# Substitutions in a minibinder against a heme NO-binding domain protein

The target was a heme NO-binding domain-containing protein from an unclassified member of candidate division Zixibacteria.

Target sequence: MNGAMFNSLARFIDKNYPQVSFSDLCQKASLRTNIFAELTWYPDEDFTEIMQALADQTETDPPALWREFGRETFSYFADIFSDYMSGVKSLGDLITAVNRIHHDIKRDGLGTPPRLEFRKASPGHFEIRYSSDRNLNDFFLGMLEGAAKHFQTEVKILGRKERGKLIVTISIKEPEMVVV

Starting minibinder: EEEEAEEEREARRRRIRRLRKDLVPQEEAMAQYEDQMEEIRASGDKSPKAKKDFASLLDRLARSFKVFVKFRRKLRREEEELEEEEEEEEEEE

Predicted structure:
Amino acid sequence: MNGAMFNSLARFIDKNYPQVSFSDLCQKASLRTNIFAELTWYPDEDFTEIMQALADQTETDPPALWREFGRETFSYFADIFSDYMSGVKSLGDLITAVNRIHHDIKRDGLGTPPRLEFRKASPGHFEIRYSSDRNLNDFFLGMLEGAAKHFQTEVKILGRKERGKLIVTISIKEPEMVVV
Amino acid sequence: EEEEAEEEREARRRRIRRLRKDLVPQEEAMAQYEDQMEEIRASGDKSPKAKKDFASLLDRLARSFKVFVKFRRKLRREEEELEEEEEEEEEEE
């Protein structure tokens, strides 16, 4: 996992859990460092141990914590990688462009984002297949919620597991009709 | 013509060198912020001022990273264009 993810977590903790020290969590998780270089790769276990330590110290449900973190991480990365989102004006545009955006970020040596498969089932209805380890499903669902908020779009997001992949259905609510 | 194409490739090589130089201050700034954050951690200072200073450094790190991402993207686009131009020239020969 890139250090950018750890720095997003540090920002999240500072904002939402100001009574918690990120450095103290790293020590409780038995990590050798609490400073993460943005482009350096760190073991995924280091990240998940910090999250578990946060959940334990705050007595927070881990799935809920991951989802909350995902929602806020979207806005953070959308700002940092804004040049990669050129021409993306809606949630539907983002979903359609996500694999191009991820490919470009990876090609530029800025991360290793997951590969997604998507299908537009009908107008305003998308199905996304997410392949990750089991600890990131709630994070991904949170990222989608953050994206919906970013584009000010009401959505219904349902996730289920199928053959080790997360299958996400996204339904975009259309605006109410204006009476003429 | 071939002379104009070579001049354009040379101009692109100069832009690439400039972009590589422009990335260095951002990499140095990020490293400097990281070192200052480490100093706060190593001190064991948990006062409200130390927490505020750490959060400020983390924000500066994020802003510097955003600038770095912008320059890295521009550099990668120029490098790809140069690679494509050189491959096409080799195939024509």

All structures and binding changes described here were computed, not measured at the bench.

## R72Y and R77I

The first mutant carried R72Y and R77I on binder helix 2, and its predicted effect was negative. Y72 kept the arginine's hydrogen bond to the target's D108 backbone and its contact with L110, while neither residue at 77 engaged the target steadily. Losing positive charge near an acidic patch may have mattered. The starting design remained the reference.

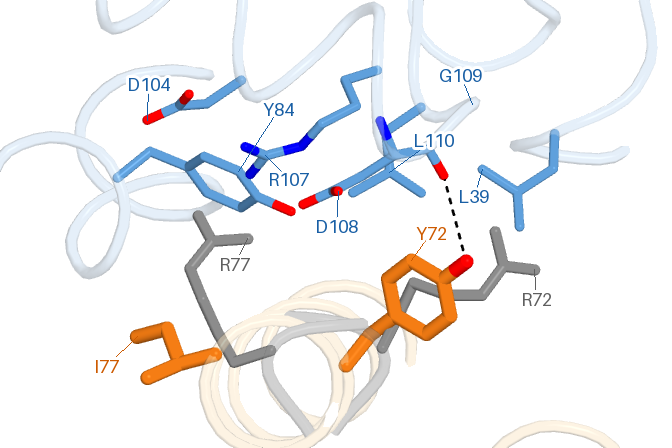
R72Y and R77I near target D108 and L110, with old side chains gray, new ones orange and target residues blue. Dashes in these pictures mark polar contacts in a single prediction; the description keeps to bonds found in a majority of the models.

## R41I, K46M and V69L

Combining R41I in helix 1, K46M in the loop and V69L in helix 2 was expected to reduce affinity. I41 reached target I35 but gave up a hydrogen bond to N34, and uncharged M46 lost the salt bridge to target D24. L69 traded target Y84 for I80. Any of these losses could have contributed.

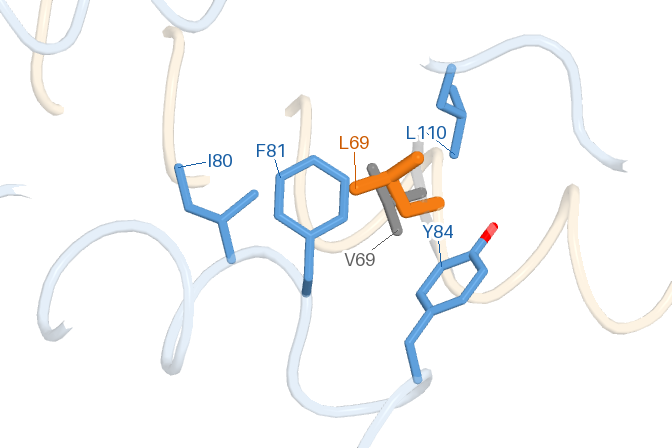
V69L beside target I80, F81, Y84 and L110.

## E34L, E38F and R77K

E34L and E38F in helix 1, together with R77K, were predicted to be strongly deleterious. The mutant could not be placed reliably on the target. The binder's glutamates had rested against target A37 and I35, so greasier replacements might have seemed suitable, and the old contacts did not explain the result.

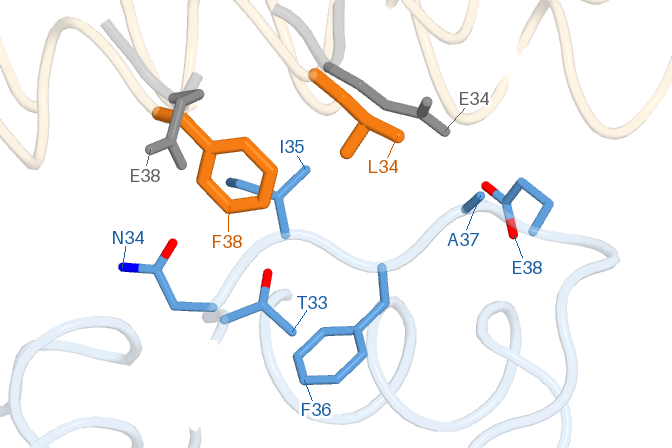
E34L and E38F laid onto the reference pose, near target I35 and A37.

## L58K, F65N and K70E

For L58K, F65N and K70E, all in helix 2, the predicted effect was strongly negative, and no dependable complex emerged. F65 had nestled among target A4, E38, L39, I80 and F81, a largely hydrophobic site that a small, polar asparagine would fill poorly. The other substitutions plausibly added to the cost by bringing like charges toward target R11 and D83.

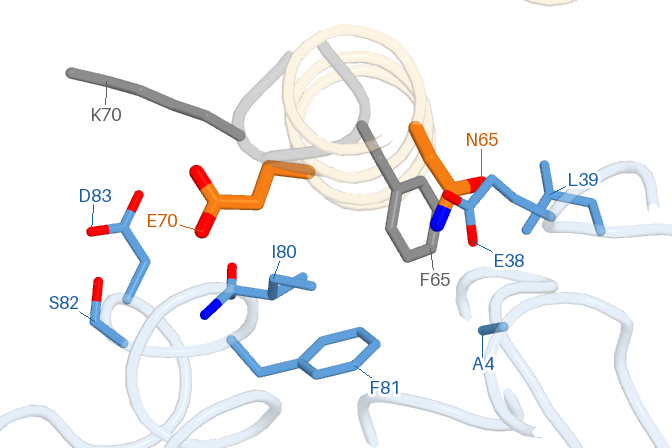
F65N and K70E laid onto the reference pose, near target L39, I80, F81 and D83.

## R73Y and R76F

The helix 2 pair R73Y and R76F was predicted to be neutral. Y73 still lay against target D83 and Y84, adding a hydrogen bond to the D83 backbone, and F76 touched R107 as well as D108. Small gains and losses elsewhere may have cancelled out. The reference did not change.

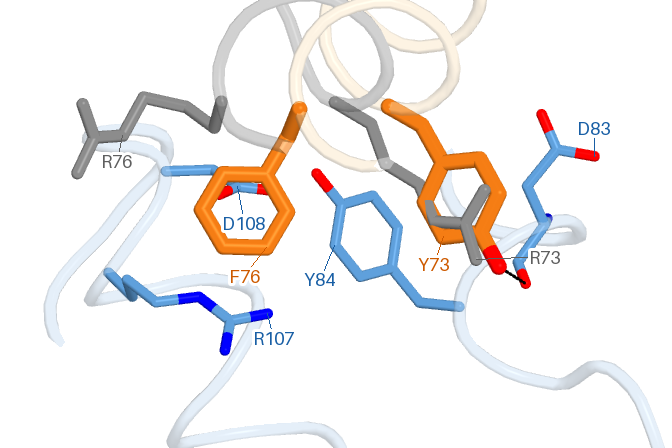
R73Y and R76F beside target D83, Y84, R107 and D108.

## R41E and R73Y

Pairing R41E with R73Y was expected to reduce affinity sharply, leaving the binding mode uncertain. Y73 had just been tolerated, so suspicion fell on E41. The binder's arginine had touched target S23 and hydrogen-bonded to N34. Glutamate is shorter, cannot donate that bond and might be repelled by nearby target D24.

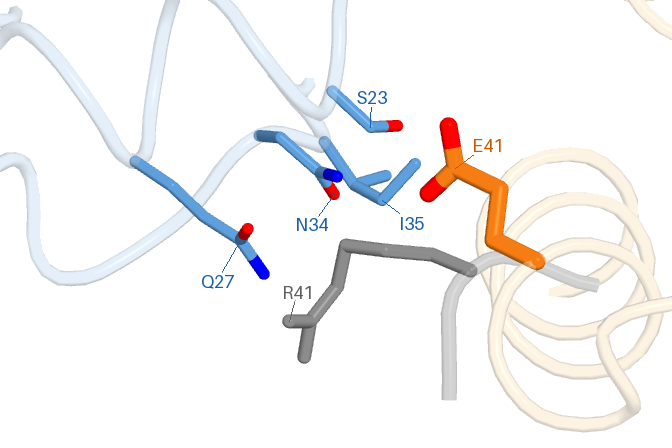
R41E laid onto the reference pose, near target S23, N34 and I35.

## A62V and R72W

A62V and R72W, both in helix 2, were predicted to be deleterious. V62 still met target Y76, and W72 preserved the links to D108 and L110, so the contacts offered little explanation. Both aromatic replacements of R72 had now appeared in poorer mutants, although neither was tested alone.

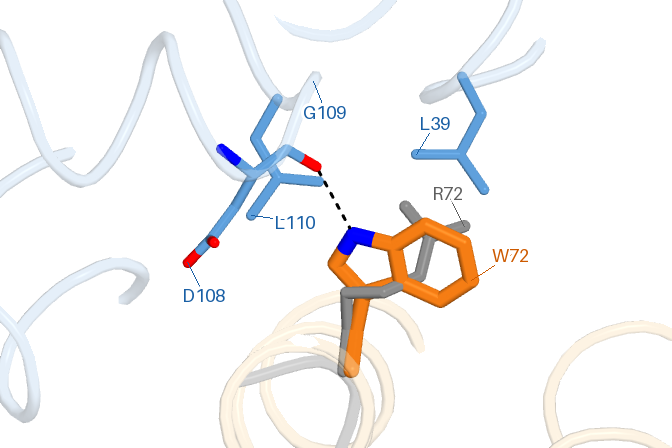
R72W beside target L39, D108 and L110.

## A62S, F65Q and R76H

With A62S, F65Q and R76H in helix 2, the predicted effect was strongly negative. No trustworthy arrangement of the chains was found. Once again a polar amide had replaced the ring lying against target L39, I80 and F81. That pointed to F65, though the substitutions facing target Y76 and D108 could also have hurt.

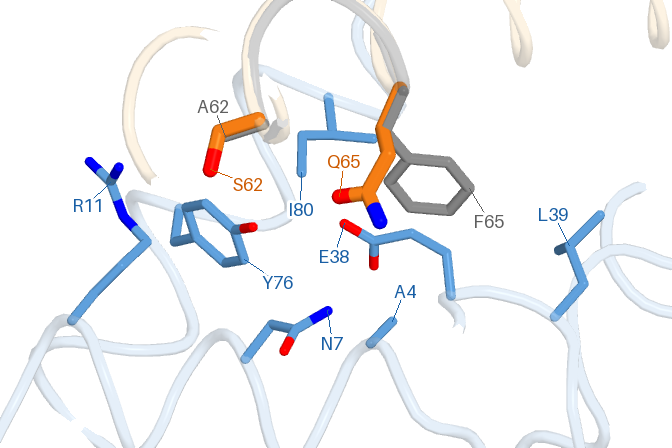
F65Q and A62S laid onto the reference pose, near target L39, Y76 and I80.

## R41E and L58Y

The mutant bearing R41E and L58Y was expected to reduce affinity greatly, and its position on the target was unresolved. This second appearance of E41 strengthened the case against an acid there. Tyrosine may also have been too bulky where the binder's L58 had fitted against target N7, A10 and R11.

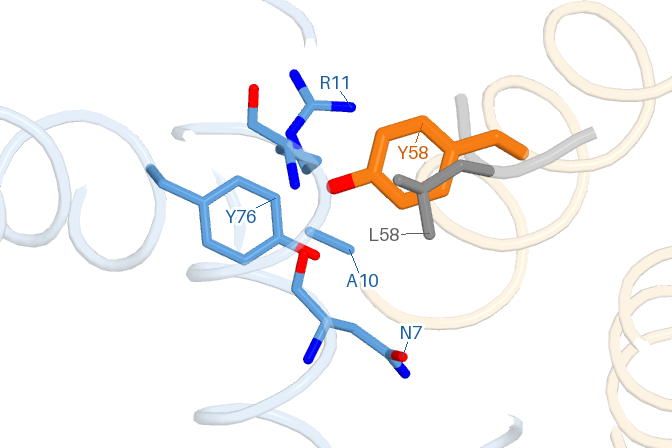
L58Y laid onto the reference pose, near target N7, A10 and R11.

## R76D and R77N

R76D and R77N, late in helix 2, had a negative predicted effect. N77 gained a hydrogen bond to target R107, but D76 set a carboxylate beside target D108, where arginine had been. Charge repulsion was a likely cost, and the binder's E80 also lost its close fit against R107.

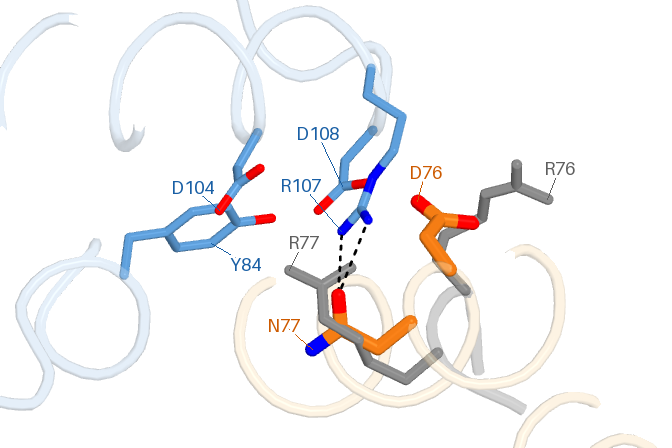
R76D and R77N beside target D104, R107 and D108.

## F68I and R77Y

Introducing F68I and R77Y into helix 2 was predicted to be deleterious. F68 had covered target L39 and L110, whereas the shorter isoleucine made no lasting contact, and neither did Y77. The binder's R72 also lost its hydrogen bond to the D108 backbone. The reach of the ring at 68 therefore seemed useful.

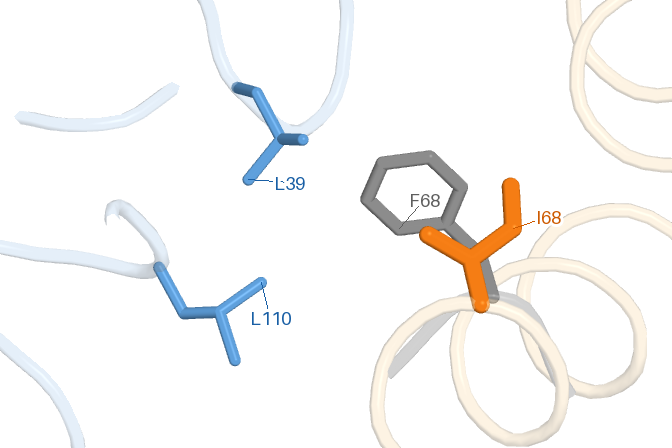
F68I beside target L39 and L110.

## E34R and E80D

E34R in helix 1 and E80D in helix 2 were expected to enhance affinity. R34 kept the contact with target A37, extended to I35 and formed a salt bridge with the target's E38. The shorter D80 only grazed target R107, where glutamate had made a salt bridge, so the charge reversal at 34 was the likelier source of the gain. This mutant became the reference.

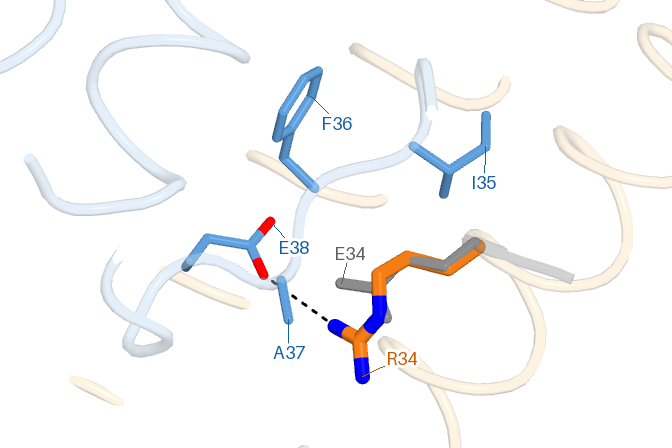
E34R beside target I35, A37 and E38.

## R34V, F54V and A55V

On this new background, R34V with the helix 2 substitutions F54V and A55V was predicted to be strongly deleterious. The complex was no longer well defined. Valine could not make R34's salt bridge and offered less surface than F54 had presented to target I35. Its branched side chain also suits helices poorly, which may have mattered even at 55, on the fringe near target D14.

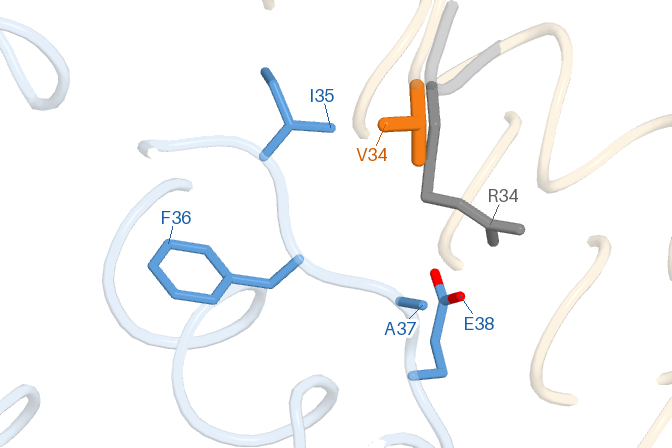
R34V laid onto the reference pose, near target I35, A37 and E38.

## K66E, V69T and K70Q

The predicted effect of K66E, V69T and K70Q in helix 2 was strongly negative, with no convincing docked structure. K66 had paired with target D79, which glutamate would probably repel. T69 brought a hydroxyl to the hydrophobic site formed by target I80, F81, Y84 and L110, and Q70 removed a positive charge near D83.

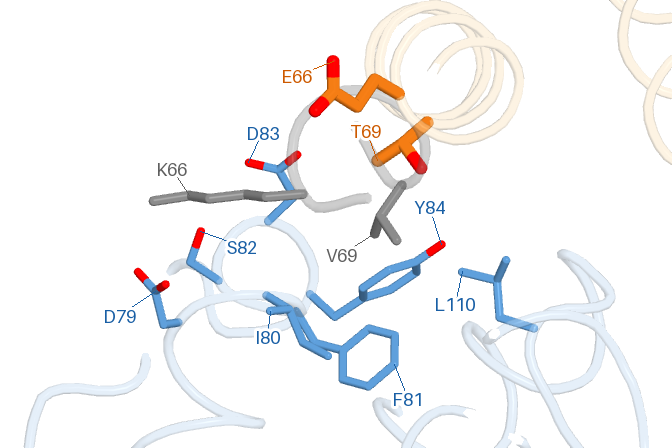
V69T and K66E near target D79, I80, F81 and L110.

## E38R, R41F and R73Y

E38R and R41F in helix 1, combined with R73Y, were predicted to be beneficial. The binder's R38 settled against target I35, which the glutamate had only brushed. F41 gave up the hydrogen bond to target N34 but spread across F22, S23, N34 and I35, perhaps covering more than isoleucine could. Y73 stayed against target D83 and Y84, and the binder's K70 gained a salt bridge to D83. Since Y73 had appeared in a neutral mutant, helix 1 probably supplied the gain. All three substitutions were kept.

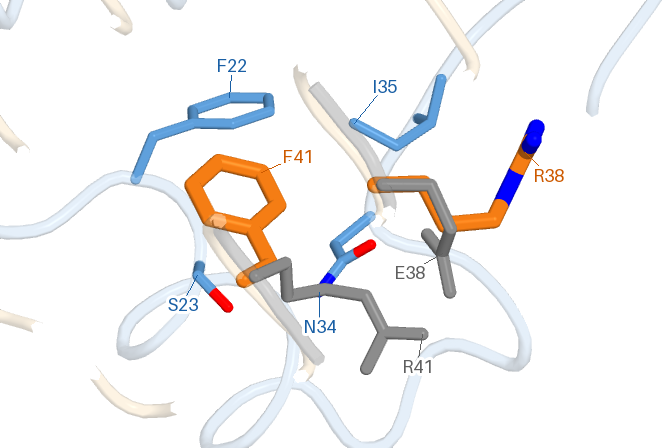
R41F and E38R beside target F22, S23, N34 and I35.

## What this target wants from a binder

That last mutant was the best overall, carrying E34R, E38R, R41F, R73Y and E80D. It had a confidently modelled interface and a higher expected affinity than the start.

Final minibinder: EEEEAEEEREARRRRIRRLRKDLVPQEEAMAQYRDQMREIFASGDKSPKAKKDFASLLDRLARSFKVFVKFRYKLRREEDELEEEEEEEEEEE

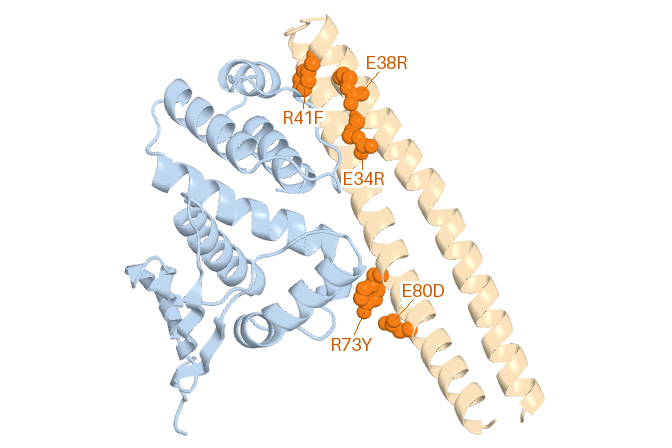
The final complex, with the target pale blue, the binder pale orange and side chains that differ from the start as orange spheres.

Because substitutions always came in groups, preferences at single positions remain inferences. The predictions favored a hydrophobic center on binder helix 2, with F65, F68 and V69 covering target L39, I80, F81 and L110. Beside it, they favored keeping leucine at 58 and alanine at 62. On helix 1, they favored an aromatic ring at 41 and long arginines at 34 and 38, all meeting target I35.

Around these patches, the favored design answered the target's acids with positive charge: binder R34 with E38, K46 with D24, K66 with D79, K70 with D83, and R77 with D104 and D108. It also retained R72 at the D108 backbone and an acid at 80 facing target R107, while 73 accepted arginine or tyrosine.

The predictions argued against polar residues at binder positions 65 and 69, a shorter side chain at 68, aromatic rings at 72, and acids at 41, 66 or 76.